A glycine interrupts one helix of the target, a YgjP-like metallopeptidase domain-containing protein from Actinomycetes. Having no side chain, it lets a binder come close to the helix backbone, between neighbouring leucine and phenylalanine side chains. The binder here is a 116-residue nanobody, and both chains are numbered sequentially, without an antibody numbering scheme. All structures and binding effects described are computed predictions, not measurements.

Target sequence: MPALISKWEQKLDLKVPRWSIRRMKTKWGSCNRETRHIWINVELAKKHPDCLEYILVHEMTHYLERNHGERFTTLMDGFMPDWRSRRDQLNDAPLAEEDWEQRRA

Starting nanobody: EVQLVESGGGLVQAGGSLRLSCAASGSTVSNQFVGWYRQAPGKQRVVVASITRGGFTEYSNSVKGRFTISRDNAKNTVYLQMNSLKPEDTAVYYCWLFIRGEGIYWGQGTQVTVSS

The predicted pose of the binder on its target:
Amino acid sequence: MPALISKWEQKLDLKVPRWSIRRMKTKWGSCNRETRHIWINVELAKKHPDCLEYILVHEMTHYLERNHGERFTTLMDGFMPDWRSRRDQLNDAPLAEEDWEQRRA
Amino acid sequence: EVQLVESGGGLVQAGGSLRLSCAASGSTVSNQFVGWYRQAPGKQRVVVASITRGGFTEYSNSVKGRFTISRDNAKNTVYLQMNSLKPEDTAVYYCWLFIRGEGIYWGQGTQVTVSS
């Protein structure tokens, strides 16, 4: 994580002053814009590294845009042109084991 | 007011080259997030290339190795060097500039037509 964070801090000219890894039931990551704390779901360790990288960049982009509107997607396109492919890969493998019995739709 | 003016488009044969320019006024392109989109007839705008605030370039897979984005801070201009052009590159090319706290500014576009 530290090396990956440092990479994207340099590429985006942004600082990530606080970050944590935790188990999260409904999210792969989150960003508190006031404290600038980025939370990363521990379950990303089970996924291809490109998924972790996508989530980090996605949460860092929230420093610049709160909502997932046109400005957010333009930023993501510029930061990571293949971000939709990485998102789709992550969504094809939902959060592990939380609802295997429920047959997610 | 921030304005972006694209130029350098035109008609070119497949295999040829063009250099697009995007002259900015009302803001600098230095240390800003800048890039190029294109829109082919009947299709959505898609990313072509960008320069991040940290100075790193990014390219869509369809143009990697053929296109180069750059900027000249003294001229306040962003460039797109397009080599080995294909008919599939035919589109209106738009430059854009992101300014933190203001949003995204778009140019009016320049037409590139690649004939076989």

The nanobody initially covers the target's Gly78 with Phe33, Ser50 and Trp96. Its CDR2 loop reaches target Lys11 and Asp13, while CDR3 lies against target Leu64, Arg71, Thr74 and Leu75. Framework residues Tyr37, Val47 and Trp106 extend the interface. Each variant is built on, and compared with, the best design so far, called the working design.

The first variant combines R53K in CDR2 with F98Y in CDR3. Binder Arg53 forms a salt bridge with target Asp13, and Phe98 rests against target Leu64 and Leu75. According to the structural model, the pair increases binding. Lys53 only grazes the target, but Tyr98 keeps the Leu75 contact and hydrogen-bonds to target Glu65, while binder Arg100 gains a hydrogen bond to the backbone of target Tyr63. The new hydroxyl is a plausible source of the gain, though the substitutions are not separated here. Both are kept.

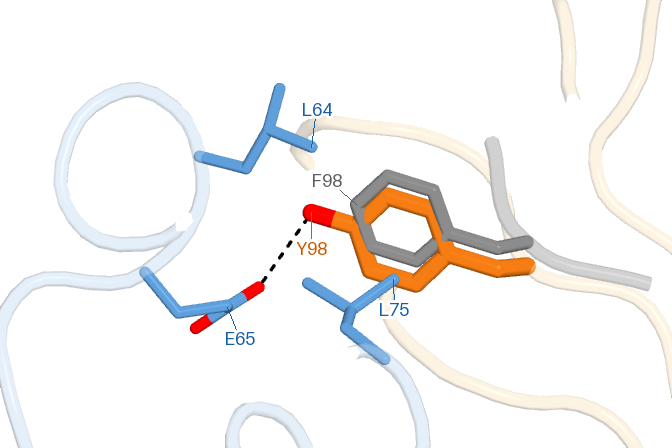
F98Y beside target Leu64, Glu65 and Leu75, with the old side chain gray, the new one orange and target residues blue. Each close-up shows one of several predicted models, with close polar atoms joined by dashes; the text goes by what most predictions agree on, which may be fewer bonds.

Next, Y59F accompanies Y98I. Binder Tyr59 in CDR2 merely brushes target Pro81, whereas Tyr98 engages target Glu65 and Leu75. If the binder takes on both, its engagement will likely be impaired. Phe59 remains marginal, and Ile98 touches target Thr74 and Leu75 but cannot hydrogen-bond to Glu65, probably the larger cost. Binder Gly54 also loses its backbone hydrogen bond to target Lys11. Neither substitution is retained.

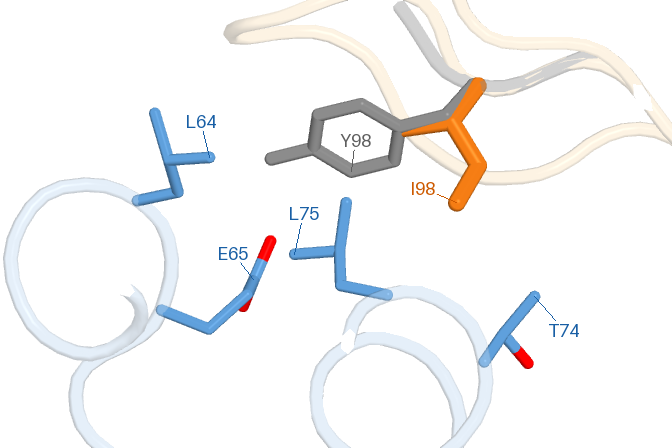
Y98I with target Leu64, Glu65, Thr74 and Leu75.

In CDR1, F33N replaces a ring that lies across target Leu75, Gly78 and Phe79. For this variant, predicted binding is higher. Asn33 still touches Leu75 and Phe79, and binder Lys53 now makes a salt bridge with target Asp13. A hydrophobic patch might seem to call for phenylalanine, but a more compact residue may let the neighbouring loops settle better. Asn33 joins the working design.

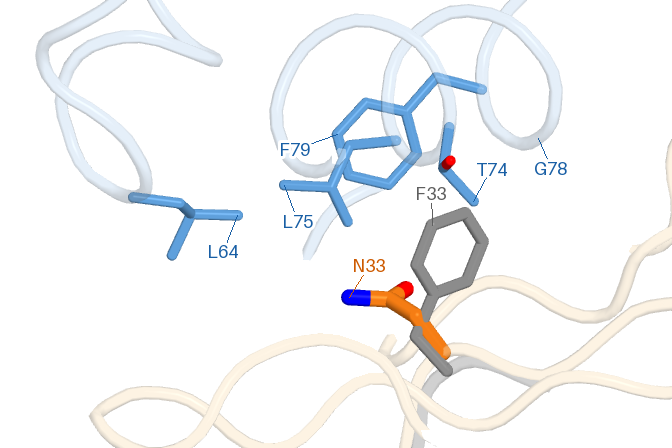
F33N among target Leu64, Thr74, Leu75, Gly78 and Phe79.

F56Q alters a CDR2 residue whose ring lies against target Lys11. Incorporating it is expected to reduce affinity sharply. The model no longer places the nanobody with confidence, so there are no new contacts to read. Lysine has a long hydrocarbon stem, which a flat ring probably covers better than a flexible amide can. Phe56 stays.

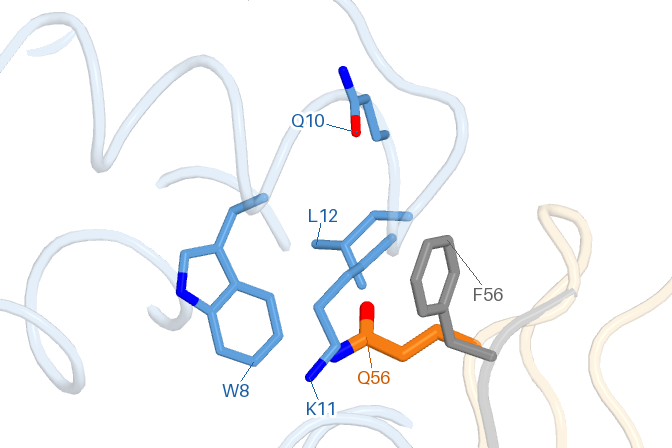
F56Q laid onto the earlier design's pose, near target Trp8, Gln10, Lys11 and Leu12.

G54F and R100V change two loops at once. Binder Gly54 makes a backbone hydrogen bond with target Lys11. Arg100 touches target Leu64 and bonds to the Tyr63 backbone, but sits near the like-charged target Arg36. Together the substitutions greatly weaken predicted binding, and no reliable pose emerges. A ring may crowd the CDR2 turn, or valine may be too short at position 100. The causes cannot be separated, and both substitutions are dropped.

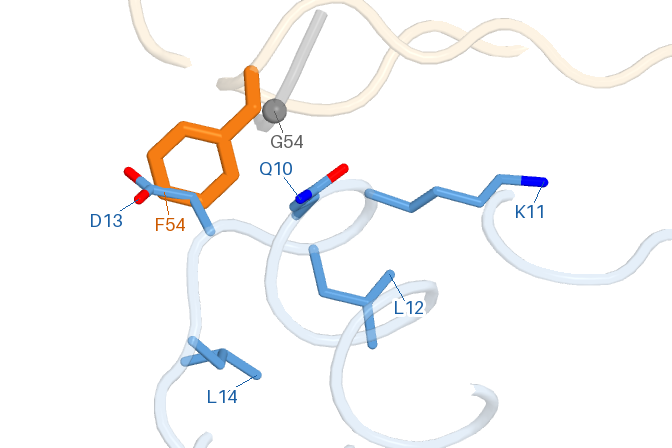
G54F superimposed on the earlier design's pose, beside target Gln10, Lys11, Leu12 and Asp13.

F56L puts a branched aliphatic side chain in place of the ring against target Lys11. The structural model indicates a large decrease in binding, again without a dependable pose. Hydrophobicity alone thus seems insufficient, and the ring's breadth or flatness probably matters. The working design is unchanged.

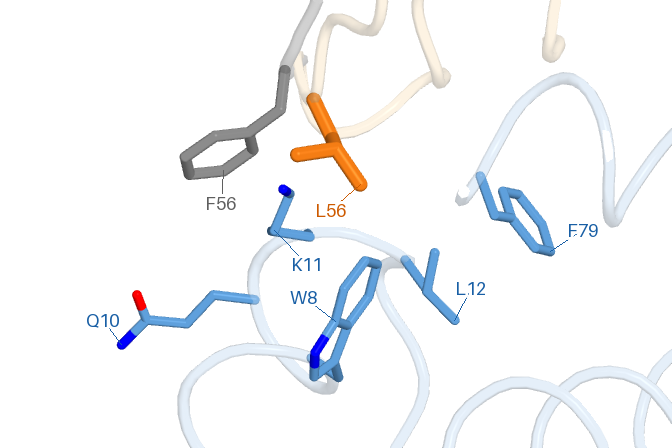
F56L laid onto the earlier design's pose, with target Trp8, Lys11, Leu12 and Phe79.

N33Q adds one methylene to the binder residue touching target Leu75 and Phe79. With this substitution, engagement will likely be impaired. Gln33 touches the same two residues, so the contacts do not explain the loss. Since phenylalanine also fares worse than asparagine, space may be limited here. Asn33 remains.

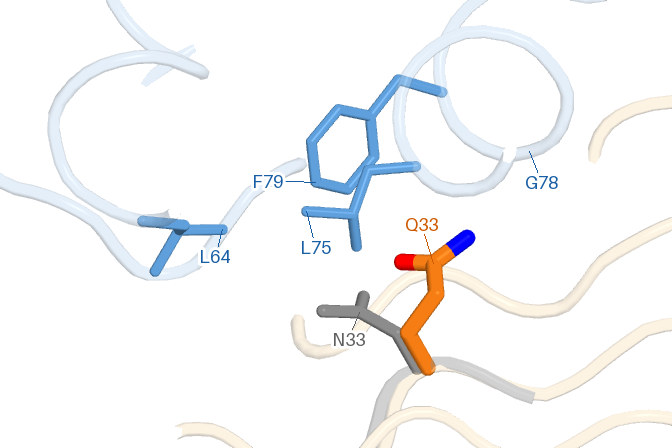
N33Q with target Leu64, Leu75, Gly78 and Phe79.

G103P and I104V alter adjacent CDR3 positions. Gly103 skims target Arg71, and Ile104 rests on target Arg71 and Thr74. For this pair, computed binding is lower. Val104 keeps those partners and adds target Glu70, and Pro103 stays peripheral. Elsewhere, binder Tyr98 loses a hydrogen bond to the backbone of target Leu64, and Lys53 loses its salt bridge. Proline's constrained backbone may reshape the loop and shift the whole nanobody. The variant is set aside.

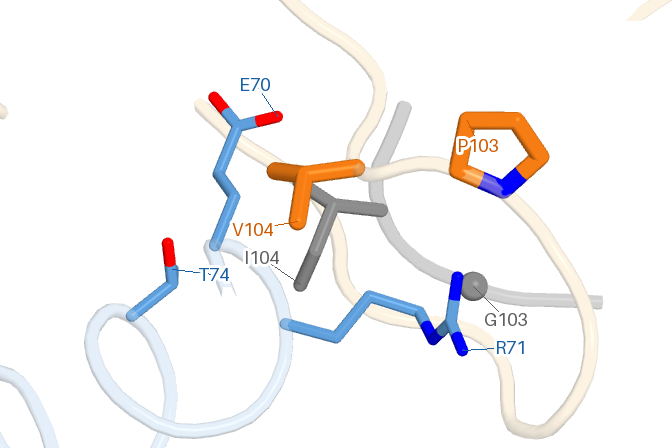
I104V and G103P beside target Glu70, Arg71 and Thr74.

In CDR2, K53R is paired with G54A. Lys53 forms a salt bridge with target Asp13, and Gly54 bonds to the backbone of target Lys11. Incorporating both is not expected to alter affinity appreciably. Arg53 preserves the salt bridge, while Ala54 gives up the hydrogen bond and only grazes the target. Either positive side chain appears to serve, and the backbone bond may be dispensable. The working design stands.

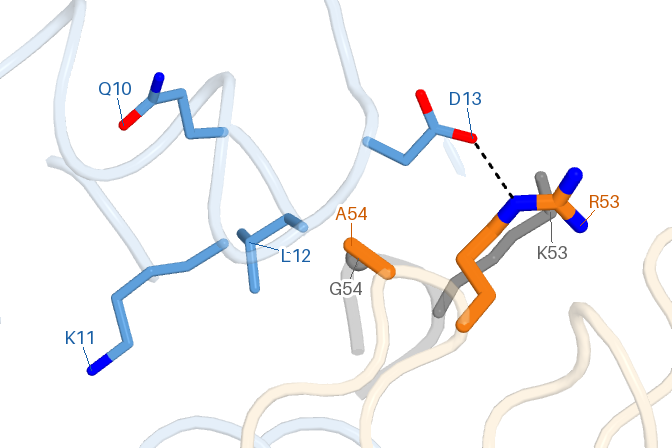
K53R and G54A with target Gln10, Lys11, Leu12 and Asp13.

Y98F removes only the hydroxyl from binder Tyr98, which contacts target Leu64, Glu65 and Leu75 and hydrogen-bonds to both Glu65 and the Leu64 backbone. The substitution weakens modelled binding. Phe98 still meets both leucines but makes neither hydrogen bond. This isolates the hydroxyl and supports its role in the first variant's gain, since tyrosine can serve both the nonpolar patch and its polar rim. Tyr98 is retained.

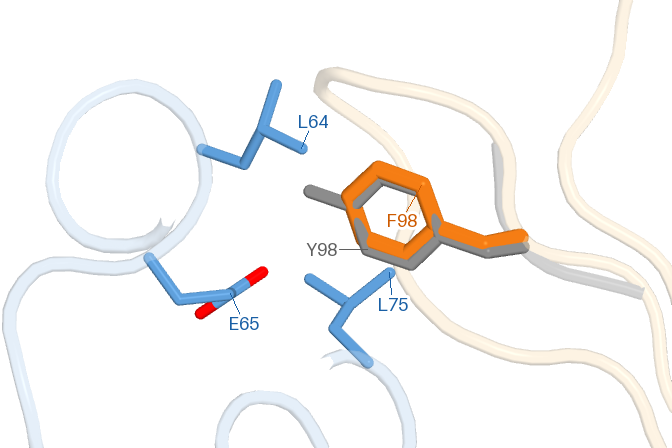
Y98F with target Leu64, Glu65 and Leu75.

I104V, now alone, shortens the binder side chain lying on target Arg71 and Thr74. According to the structural model, it leaves binding essentially unaffected. Val104 keeps both contacts, which suggests that proline caused the earlier loss with G103P and I104V. The working design keeps Ile104.

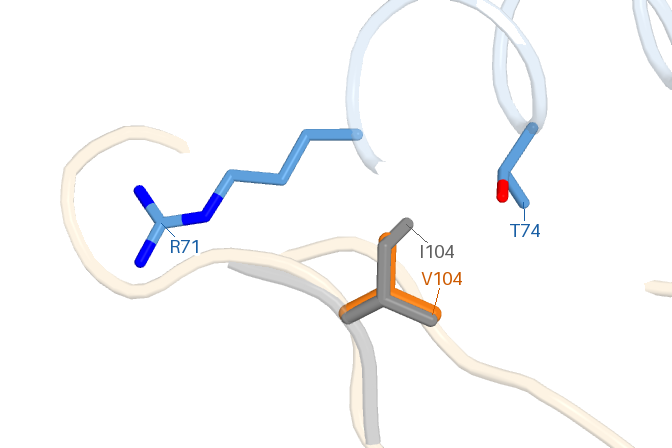
I104V against target Arg71 and Thr74.

S50H enlarges a CDR2 residue that sits against target Gly78 and hydrogen-bonds to its backbone. If the binder takes it on, engagement will likely be severely impaired. His50 keeps the bond and even reaches target Phe79, but binder Asn33 loses target Leu75 and Trp96 loses Gly78. The ring probably wedges the surfaces apart where glycine allows their closest approach. Ser50 stays.

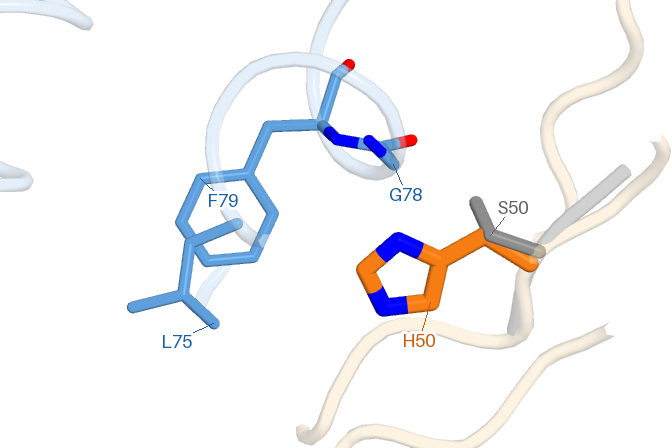
S50H beside target Leu75, Gly78 and Phe79.

E58F and R100M remove two charges. Glu58 in CDR2 forms a salt bridge with target Lys11 and touches Pro81, while Arg100 contacts target Leu64 and the Tyr63 backbone near Arg36. For this variant, predicted binding is about steady. Phe58 spreads over target Trp8, Lys11, Phe79 and Pro81, and Met100 keeps Leu64. Added packing and relief of charge repulsion may offset the lost salt bridge and hydrogen bonds. Neither substitution is adopted.

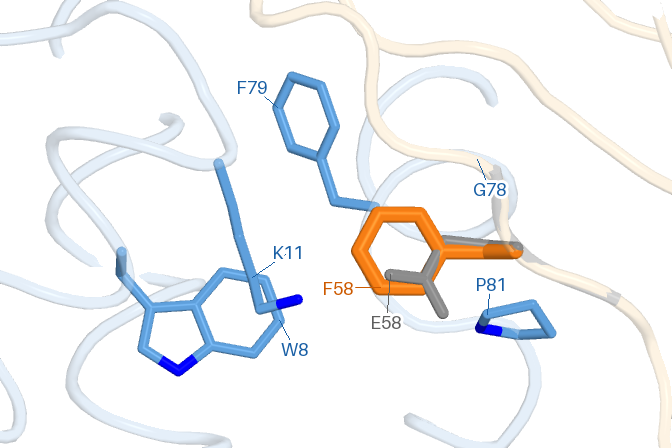
E58F among target Trp8, Lys11, Gly78, Phe79 and Pro81.

Another variant joins E58P to I104L. Binder Glu58 engages target Lys11 and Pro81, and Ile104 lies on target Arg71 and Thr74. Incorporating the pair is predicted to boost affinity. Pro58 retains only Pro81, but binder Thr52 gains target Leu12, Phe56 gains target Trp8, and Leu104 extends to target Glu70. Closer nonpolar packing around CDR2 may outweigh an exposed salt bridge, although neither substitution can be credited alone. Both enter the working design.

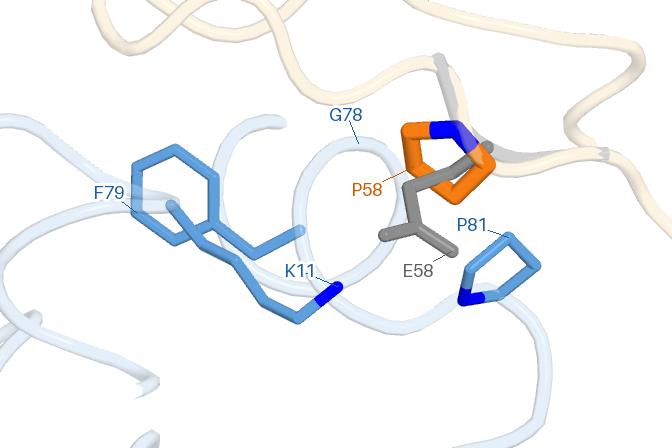
E58P with target Lys11, Gly78, Phe79 and Pro81.

G103D and L104F follow in CDR3, where Gly103 brushes target Arg71 and Leu104 contacts target Glu70, Arg71 and Thr74. The combination weakens predicted binding. Asp103 forms no salt bridge with Arg71, Phe104 trades Glu70 for target Leu75, and binder Trp96 loses Thr74. The larger ring may displace its neighbour, or the loop may need glycine's flexibility. Both are discarded.

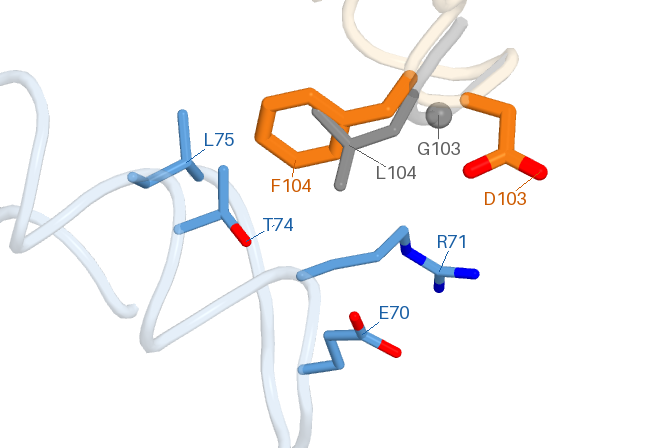
L104F and G103D beside target Glu70, Arg71, Thr74 and Leu75.

F56E and L104S make two hydrophobic binder positions polar. Phe56 covers target Trp8 and Lys11, and Leu104 spans target Glu70, Arg71 and Thr74. In the structural model, the pair decreases binding. Glu56 forms a salt bridge with Lys11 but loses Trp8, Ser104 hardly reaches Thr74, and binder Tyr37 shifts its hydrogen bonding from target Asp77 to the helix backbone. The new charge pair apparently cannot repay the packing lost at both positions. The variant is not kept.

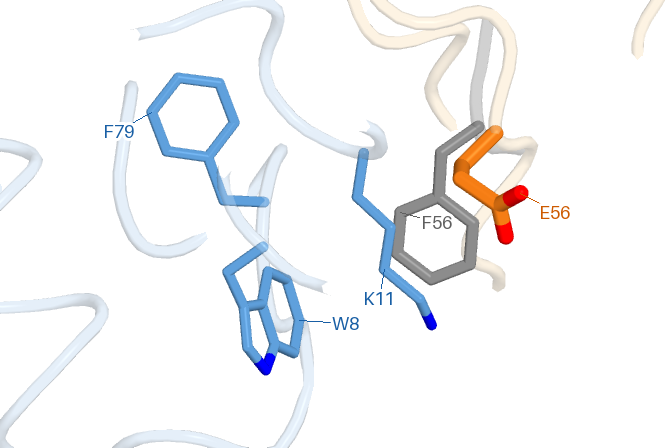
F56E with target Trp8, Lys11 and Phe79.

F56Q recurs in the current working design, where the ring touches target Trp8 as well as Lys11. With this substitution, engagement will likely be greatly impaired. Gln56 holds only Lys11, while binder Tyr37 loses target Asp77 and Val47 loses target Pro81. These distant losses suggest that the ring steadies the whole binding orientation. Phe56 remains.

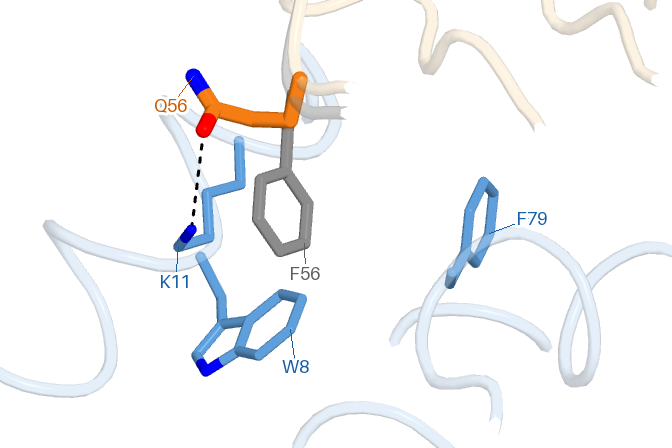
F56Q beside target Trp8, Lys11 and Phe79.

Y98A strips both ring and hydroxyl from the binder residue engaging target Leu64, Glu65 and Leu75. For this variant, computed binding is far lower. Ala98 scarcely reaches Leu75, and binder Arg100 loses its bond to the backbone of target Tyr63. The loss exceeds that for Y98F, implying that the ring contributes in addition to the hydroxyl. Tyr98 stays.

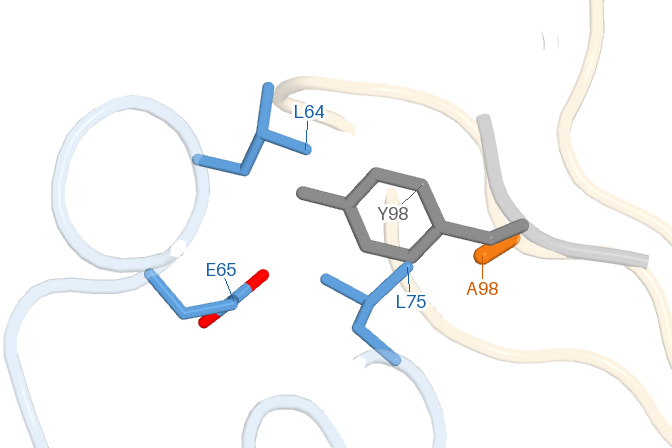
Y98A with target Leu64, Glu65 and Leu75.

The best design overall carries F33N, R53K, E58P, F98Y and I104L. Its interface is modelled with confidence, and its predicted binding is far better than that of the starting nanobody.

Final sequence: EVQLVESGGGLVQAGGSLRLSCAASGSTVSNQNVGWYRQAPGKQRVVVASITKGGFTPYSNSVKGRFTISRDNAKNTVYLQMNSLKPEDTAVYYCWLYIRGEGLYWGQGTQVTVSS

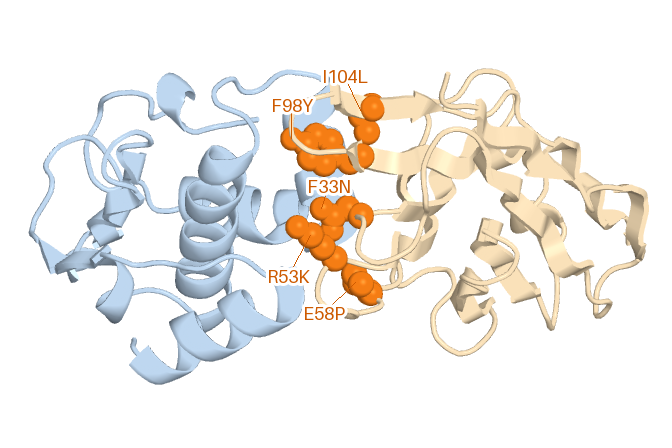
The final complex, with the target pale blue, the binder pale orange and side chains that differ from the start as orange spheres.

For this target, the predictions favor two aromatic anchors with compact residues between them. Binder position 56 calls for phenylalanine against target Trp8 and Lys11, and position 98 for tyrosine, which contacts target Leu64 and Leu75 while hydrogen-bonding to Glu65 and the Leu64 backbone. In between, Ser50 suits the backbone of target Gly78, and Asn33 fits beside target Leu75 and Phe79. Binder Tyr37, Val47, Trp96 and Trp106 supply further contacts from target Thr74 to Pro81, though none was varied.

The edges appear more tolerant. The predictions favor a medium aliphatic residue at binder position 104, accept lysine or arginine at 53 near target Asp13, and allow proline to replace the salt-bridging glutamate at 58. They disfavor nonaromatic residues at 56, loss of the hydroxyl or ring at 98, added bulk at 33 or 50, and probably proline at 103.